The starting design was an antibody Fv modelled against a DUF5348 domain-containing protein from Eubacteriales, with both of its chains resting on a surface of strands and loops.

Target sequence: MKKALQIEYEPERDRLTLDGWDIHCGQPLEVLLPDQLNGGTWREISIEYSYAKGWYIPGHQEVNPIGLWAREREV

Starting design: VH: EVQLVQSGAEVKKPGESLKISCKGSGYDFTYYYIHWVRQAPGQRLEWMGSIDTDDGATAYNQKFKDRFVFSLDTSVSTAYLQISSLKAEDTAVYYCARQNNGFLLYWGQGTTVTVSS VL: DIQMTQSPSSVSASVGDRVTITCSASQGIVYYLNWYQQKPGKAPKLLIYHASNLLSGVPSRFSGSGSGTDFTLTISSLQPEDFATYYCQYLYDDLGTFGGGTKLEIK

Predicted structure:
Amino acid sequence: MKKALQIEYEPERDRLTLDGWDIHCGQPLEVLLPDQLNGGTWREISIEYSYAKGWYIPGHQEVNPIGLWAREREV
Amino acid sequence: EVQLVQSGAEVKKPGESLKISCKGSGYDFTYYYIHWVRQAPGQRLEWMGSIDTDDGATAYNQKFKDRFVFSLDTSVSTAYLQISSLKAEDTAVYYCARQNNGFLLYWGQGTTVTVSS
Amino acid sequence: DIQMTQSPSSVSASVGDRVTITCSASQGIVYYLNWYQQKPGKAPKLLIYHASNLLSGVPSRFSGSGSGTDFTLTISSLQPEDFATYYCQYLYDDLGTFGGGTKLEIK
């Protein structure tokens, strides 16, 4: 069972990390997305980067990846 | 270490032109937008616009769409701000800054431009 | 076209005071709001990004809050070195807009 940890960000490297490891674009993760009804819902997503938008979750532009609870997908 | 180094101060007369350089080092220059920000003496920061260092696409604040041109020379990791037909009100400090994930962490030292008769 | 309205334009306060600066956007901007400190003759210095994230090395007395249209920068216990002008900035995609600035004077 993978522990959930908060996504961290290193501004000087411009890198997101989980448990000290760089998160790669397209890497599948489960993150706890906000949900007013349930206090959050675990979703399988990937995090992407664009030069204009920076780090983002496709389809969830309102959600900042930094500080989200995330875990690696169970195999 | 990431640095943005701007060209030196300019003293100009009305009607002249100038070109300010902003050289980036310590990173892959084409991966990050460059923004230009103006500050007239004693005044607030004004966003002038940005340039995509990968393809050269520009976005200008409407106030600065006339006489102000952003350009690049990626072979020397440098962004440029060209100002033509200088006016006294162009007297200001001009900053370049690198966009990081929706914020401006790295700034040039500023280029002071004085336009006077 | 998004406008940033920052208030107050100036504030005078004593060491140890709690200071709050506000920034309002003309439209919802989610969390794309940054705070900068600028001292005379210097380039602006980032304090807080994405509304509430404190840059490493910035003292913990600085905090940011808000989302949508209304944002605040708070200094919980003012120090002498906090004399400066503070700017909010919306930055999203290839567009950025600064607030009008707040000059903080220490008494």

Residues are numbered sequentially along each chain. The heavy-chain CDR1 and CDR2 gathered around the target's Y51, while CDR3 reached Y9, P11 and W55. The light chain lay along the target's loop from Q61 to N64 and also met P11, A52 and K53. All structures and outcomes described here are predictions from a structural model, unverified by experiment.

The first candidate combined heavy-chain Y33E with light-chain V30G/Y31F. Heavy-chain Y33 had rested on the target's Y51 and A52, light-chain V30 on E62, and light-chain Y31 on V63 and N64. The variant was predicted to be strongly affinity-lowering. It could not be placed reliably on the target. Setting a charge beside an aromatic ring and removing the valine side chain may both have cost packing.

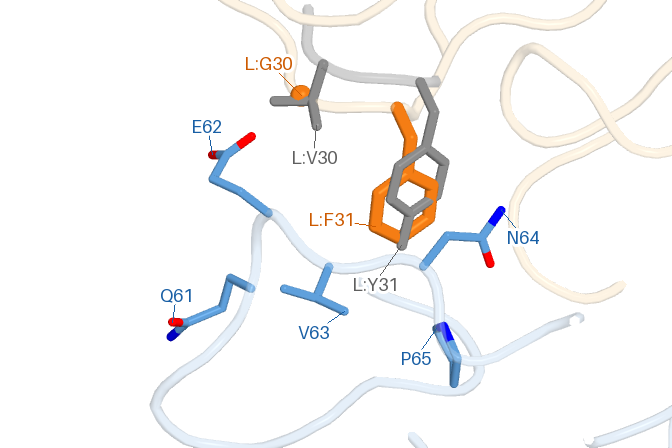
Light-chain V30G/Y31F beside the target's Q61 to P65, with old side chains gray, new ones orange and target residues blue. Each close-up shows one of several predicted models, with close polar atoms joined by dashes; the discussion ignores those that don't recur across predictions.

Heavy-chain Y32P/Y33W replaced the tyrosine hydrogen-bonded to the target's D14 and its neighbour on Y51 and A52. Under these mutations, predicted binding was far worse. No dependable pose emerged. Proline cannot supply that hydrogen bond and restricts the backbone, while tryptophan may have been too bulky.

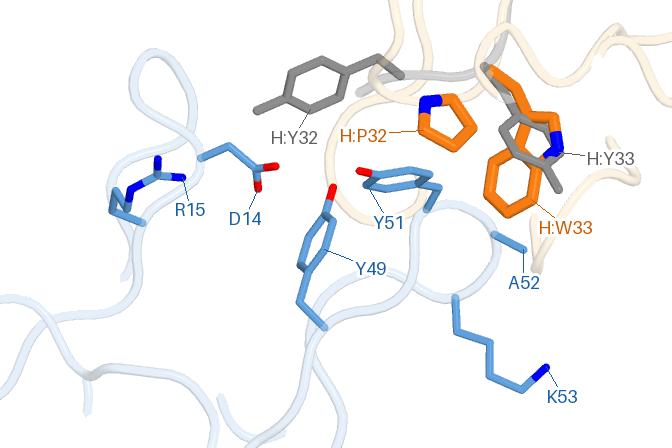
Heavy-chain Y32P/Y33W, laid onto the earlier pose, near the target's D14, Y51 and A52.

Heavy-chain Q99R came with light-chain Y31F. The glutamine had bonded to the backbone of the target's A52, and the tyrosine had covered V63 and N64. All told, the variant was expected to bind more weakly. Both new residues kept those contacts, but heavy-chain Y32 lost its bond to D14 and heavy-chain D54 left Y51. The longer arginine may have displaced the neighbouring loops.

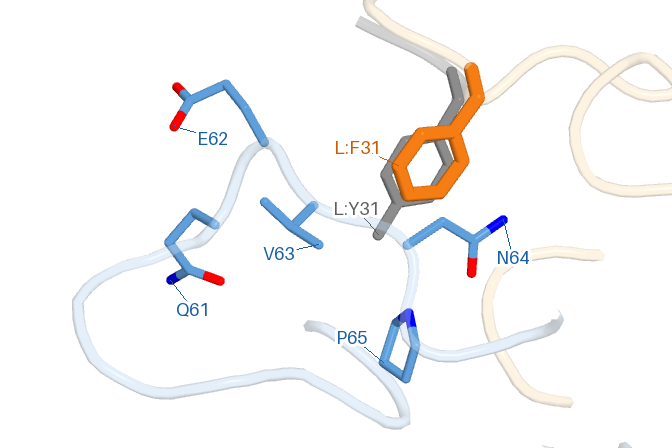
Light-chain Y31F against the target's V63 and N64.

Light-chain H50L/D93M altered a histidine hydrogen-bonded to the target's N64 and an aspartate whose backbone paired with that of A52. Relative to the running best, still the starting design, the modelled interaction was much weaker. The model found no convincing placement. Methionine can still bond through its backbone, whereas leucine cannot replace histidine's polar ring, making the loss at N64 a plausible contributor.

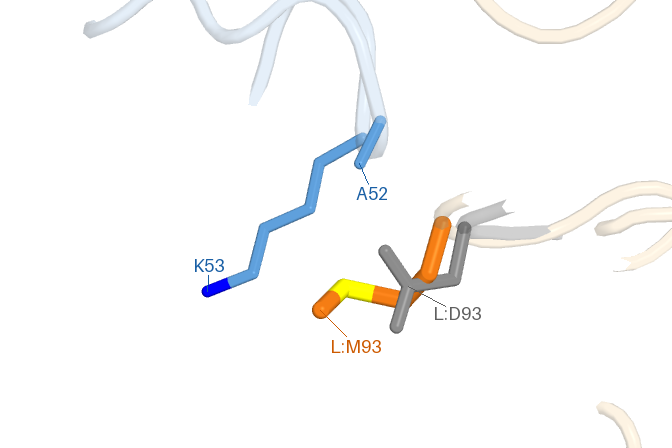
Light-chain D93M near the target's A52 and K53.

In heavy-chain Y33I/D54K/F103I, the original Y33 and D54 had both met the target's Y51, with Y33 also on A52, and F103 had lain against Y9. With these mutations, recognition was predicted to continue about unaltered, and the running best stayed. The isoleucines only grazed the target, the lysine kept contact with Y51, and heavy-chain N100 gained a bond to Y9 and packing on D14. Those gains may have offset the loss of two rings.

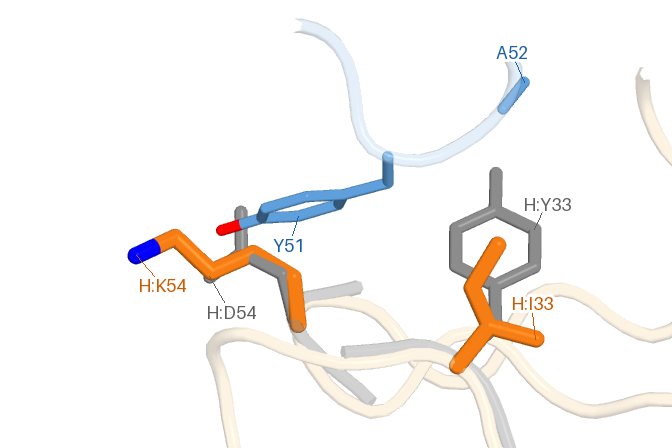
Heavy-chain Y33I/D54K beside the target's Y51 and A52.

Heavy-chain Y33A/N100T replaced the tyrosine on the target's Y51 and A52 and an asparagine bonded to the backbone of P11. The variant was predicted to be affinity-enhancing and became the running best. Alanine still touched Y51, and threonine settled against D14. Heavy-chain Y31 drew away from Y51, but T30 and D52 engaged it, and Q99 moved its bond from the backbone of A52 to that of Y51. Trimming position 33 may have let the target's ring sit more snugly among the loops, though neither mutation was tested alone.

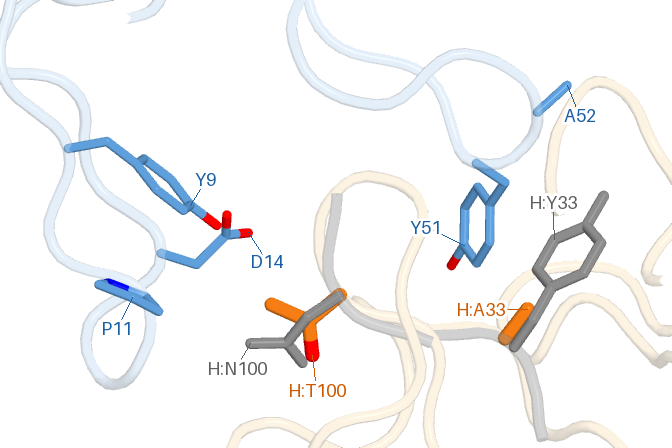
Heavy-chain Y33A/N100T with the target's P11, D14, Y51 and A52.

Heavy-chain N101P was paired with light-chain Y92S. The asparagine had packed against the target's Y9 and W55, bonding to the former and to the backbone of the latter, while the tyrosine had leaned on K53. Under this pair, computed binding was far worse. The pose became uncertain, probably because proline lacks asparagine's bonding groups and serine is too short to cover a lysine.

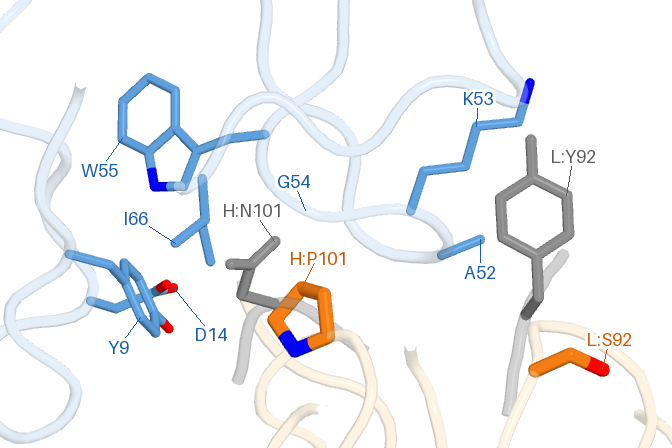
Heavy-chain N101P and light-chain Y92S near the target's Y9, K53 and W55.

Heavy-chain T30V/D52I changed two partners of the target's Y51, the first bonded through its backbone and the second packed against it. All told, this candidate was predicted to bind more weakly. Both contacts survived, yet heavy-chain N101 lost its bond to Y9. The original polar side chains may have helped hold the loops in position.

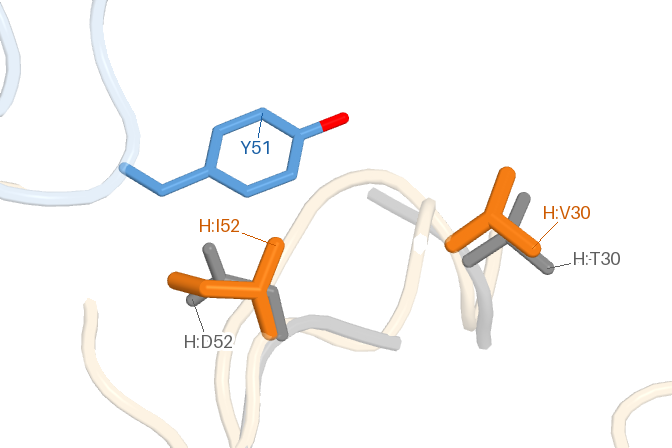
Heavy-chain T30V/D52I around the target's Y51.

Heavy-chain D52N/T100M exchanged the aspartate against the target's Y51 and the threonine against D14. Relative to the running best, the predicted interaction was much weaker. The replacements kept their partners, but the bonds from heavy-chain Y32 to D14 and N101 to Y9 disappeared. The long methionine may have crowded a site suited to a compact residue, though the lost charge could also have mattered.

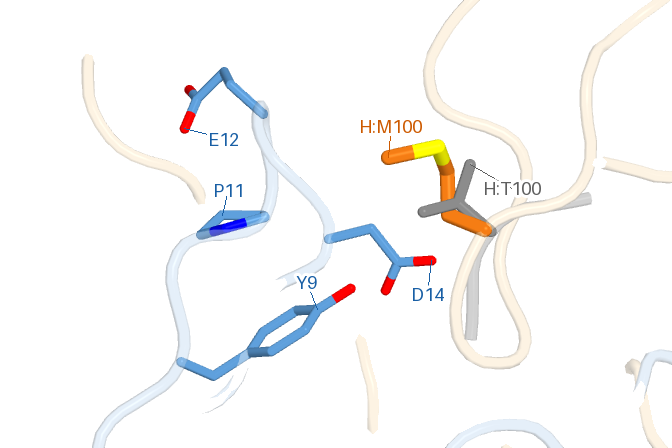
Heavy-chain T100M among the target's Y9, P11, E12 and D14.

Heavy-chain L105I came with light-chain Y31G. The leucine had touched the target's E12, and the tyrosine V63 and N64. With both mutations, recognition was expected to deteriorate. Neither new residue held a steady contact. The light chain rearranged, trading the bond from Y32 to the target's Q61 backbone for one from Y92 and adding a salt bridge from D93 to the target's K53. This apparently did not repay the lost packing.

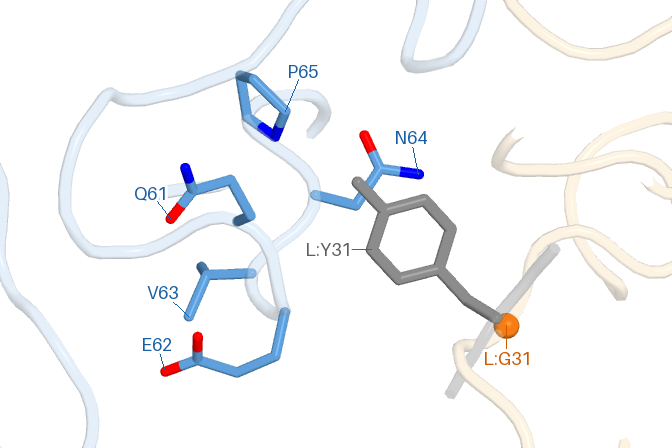
Light-chain Y31G beside the target's Q61 to P65.

Heavy-chain D54V and light-chain Y49I replaced an aspartate on the target's Y51 and a framework tyrosine lying across Y9 and P11. The variant was predicted to be sharply affinity-lowering. Its position on the target was unresolved. Lysine had been tolerated in an earlier combination at heavy-chain 54, so the missing charge seemed a less likely cause than valine's branching or the loss of the flat light-chain ring.

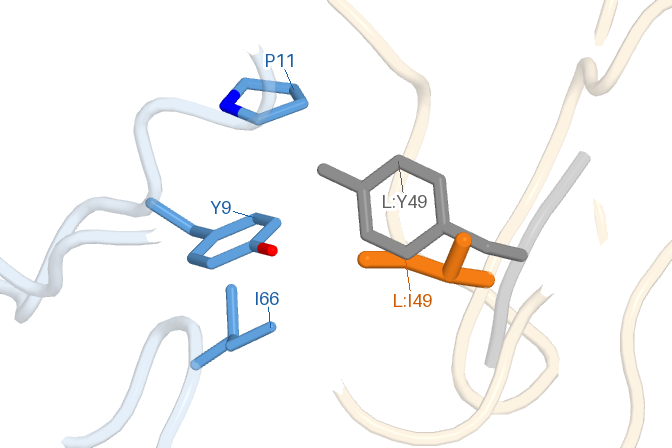
Light-chain Y49I near the target's Y9, P11 and I66.

Heavy-chain Y31D joined light-chain N53K/D94H. The tyrosine had only brushed the target's Y49 and Y51, the asparagine had skirted N64 and I66, and the aspartate had no lasting contact. Under these mutations, predicted binding was better, and all three were carried forward. The lysine packed against I66, presumably through its hydrocarbon stem, while the histidine grazed A52 and the new aspartate stayed peripheral. Extending the rim of the interface may have helped, although the contributions could not be separated.

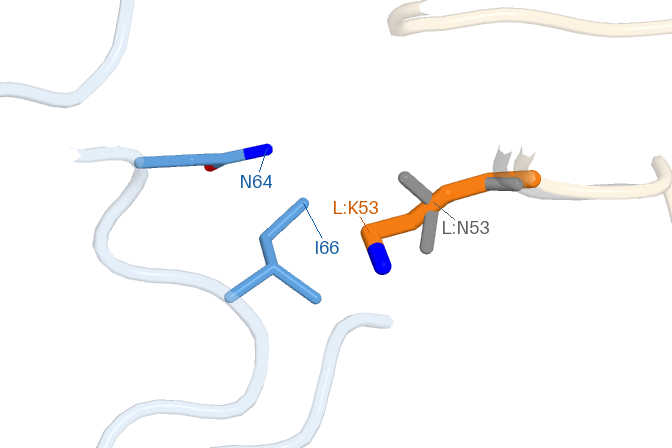
Light-chain N53K beside the target's N64 and I66.

Heavy-chain G102T was combined with light-chain Y31F. The glycine had made no stable contact, and the tyrosine now spanned the target's E62, V63 and N64. All told, the variant was computed to bind more strongly and became the running best. Threonine packed against the target's K53, and phenylalanine retained V63 and N64. Heavy-chain N101 gave up packing on W55 but gained a backbone bond to the target's Y49, and light-chain H50 added packing on N64. Threonine plausibly filled a gap and steadied CDR3. Y31F had also appeared in two weaker candidates, so its own contribution remained unclear.

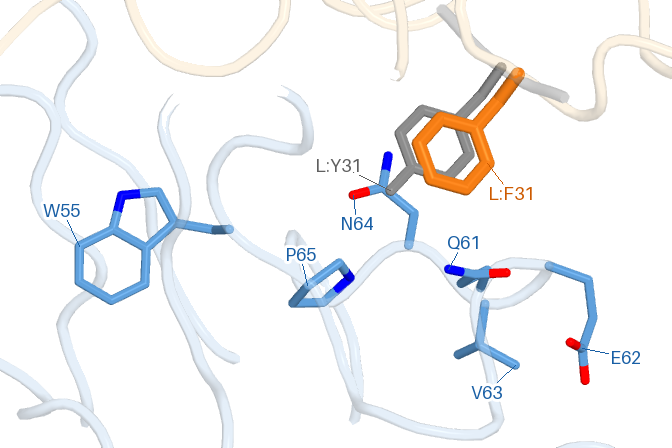
Light-chain Y31F with the target's W55 and Q61 to P65.

In heavy-chain D52N/F103Y/Y106Q, the original residues had respectively met the target's Y51, covered Y9 and P11, and brushed E12. Relative to the running best, the modelled interaction was far weaker. The new tyrosine bonded to Y9 and the P11 backbone, but the glutamine lost touch, heavy-chain Y32 left D14, and heavy-chain D54 lost a backbone bond to Y51. Added hydrogen bonds thus did not ensure a better design. Suspicion fell partly on D52N, now present in two poor candidates.

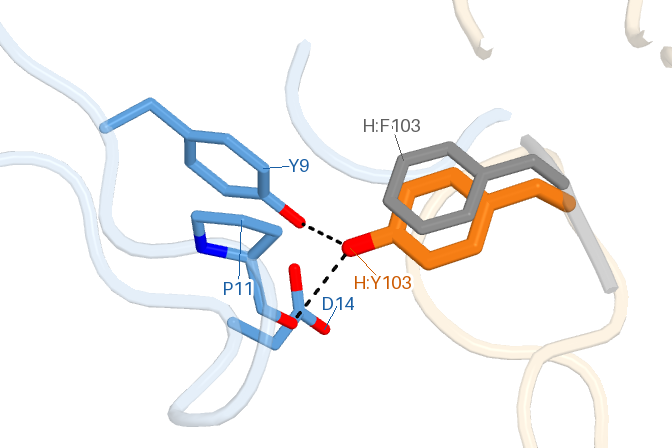
Heavy-chain F103Y beside the target's Y9, P11 and D14.

Heavy-chain Y32V and light-chain Y92Q removed one ring from the target's D14 and another that had packed on K53 and bonded to Q61. With these mutations, recognition was predicted to deteriorate severely. Both replacements made only glancing contacts. Heavy-chain T30 and D54 released Y51, although D31 gained a backbone bond to it. The large rings had probably braced the pose as well as covering the target.

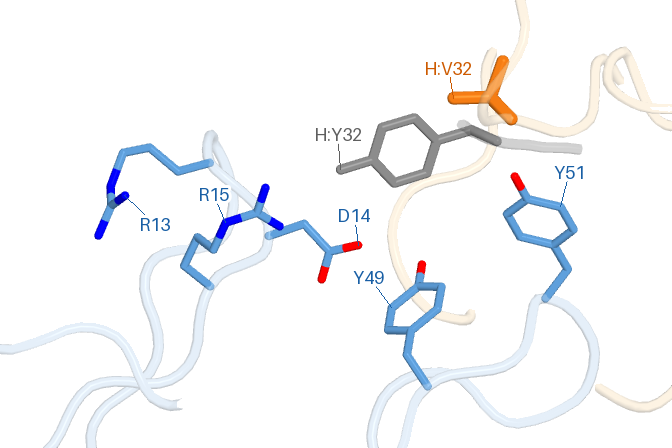
Heavy-chain Y32V near the target's D14, Y49 and Y51.

Heavy-chain D54W/N101I changed an aspartate that packed on and bonded to the target's Y51, and the asparagine linking Y9, Y49 and W55. The variant was predicted to be strongly affinity-lowering. No trustworthy pose was obtained. Isoleucine, like proline before it, could not make asparagine's side-chain bonds, and tryptophan may have crowded Y51.

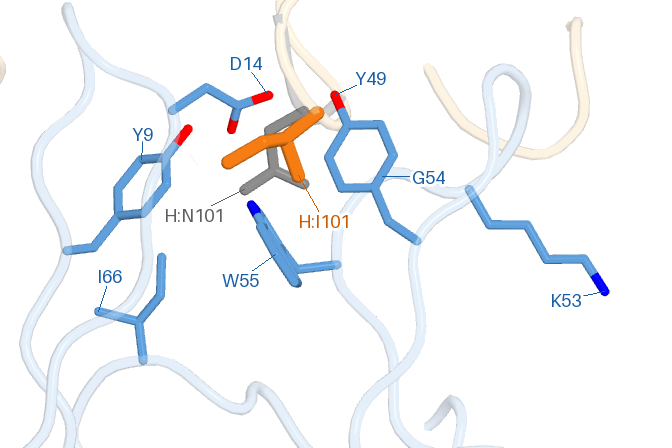
Heavy-chain N101I, laid onto the earlier pose, among the target's Y9, Y49 and W55.

Heavy-chain T102S/F103I shortened the threonine on the target's K53 and replaced the ring on Y9 and P11. Under these mutations, predicted binding was far worse. Both new residues barely reached the target. Heavy-chain N101 regained packing on W55 but lost its bond to Y9, and light-chain H50 and H94 lost packing on N64 and A52. F103I had been tolerated in an earlier combination, so its cost may depend on its neighbours, here a residue stripped of its methyl group.

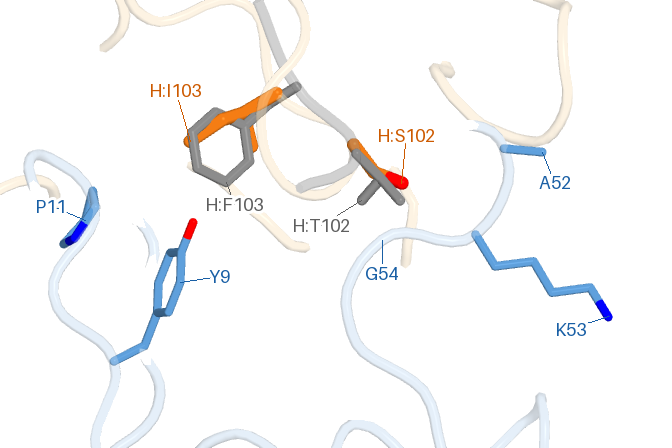
Heavy-chain T102S/F103I near the target's Y9, P11 and K53.

The best design overall carried heavy-chain Y31D/Y33A/N100T/G102T and light-chain Y31F/N53K/D94H. It was predicted to bind far better than the start, with a confidently modelled interface.

Final design: VH: EVQLVQSGAEVKKPGESLKISCKGSGYDFTDYAIHWVRQAPGQRLEWMGSIDTDDGATAYNQKFKDRFVFSLDTSVSTAYLQISSLKAEDTAVYYCARQTNTFLLYWGQGTTVTVSS VL: DIQMTQSPSSVSASVGDRVTITCSASQGIVFYLNWYQQKPGKAPKLLIYHASKLLSGVPSRFSGSGSGTDFTLTISSLQPEDFATYYCQYLYDHLGTFGGGTKLEIK

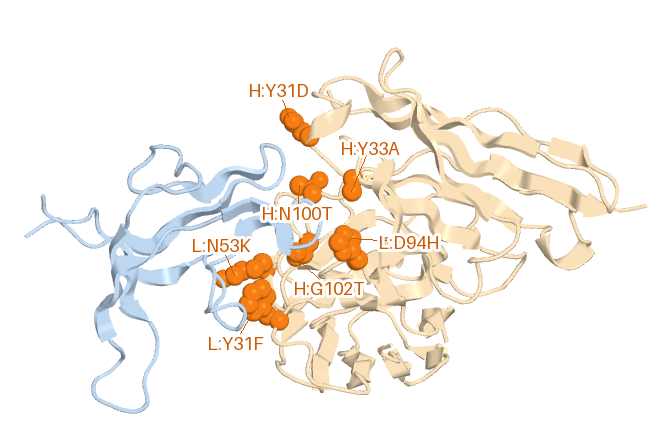
The final complex, with the target pale blue, the binder pale orange and the side chains that differ from the start as orange spheres.

The predictions favored a binder that enclosed the target's Y51 with heavy-chain T30, D52, D54 and Q99, leaving a small residue at 33. In heavy-chain CDR3 they favored compact threonines at 100 and 102, against the target's D14 and K53, flanking an asparagine at 101 bonded to Y9, Y49 and W55. Aromatic rings suited heavy-chain 32 on D14, heavy-chain 103 and light-chain 49 on Y9 and P11, light-chain 31 on V63 and N64, and light-chain 92 on the target's K53. Light-chain H50 supplied a polar partner for N64, and a long side chain at light-chain 53 reached I66.

Because mutations came in groups, the cautions apply to combinations more firmly than to single residues. The predictions disfavored proline at contact positions, added bulk at heavy-chain 33, 99 or 100, replacement of heavy-chain D52 or N101, and removal of the rings at heavy-chain 32 or light-chain 31, 49 and 92.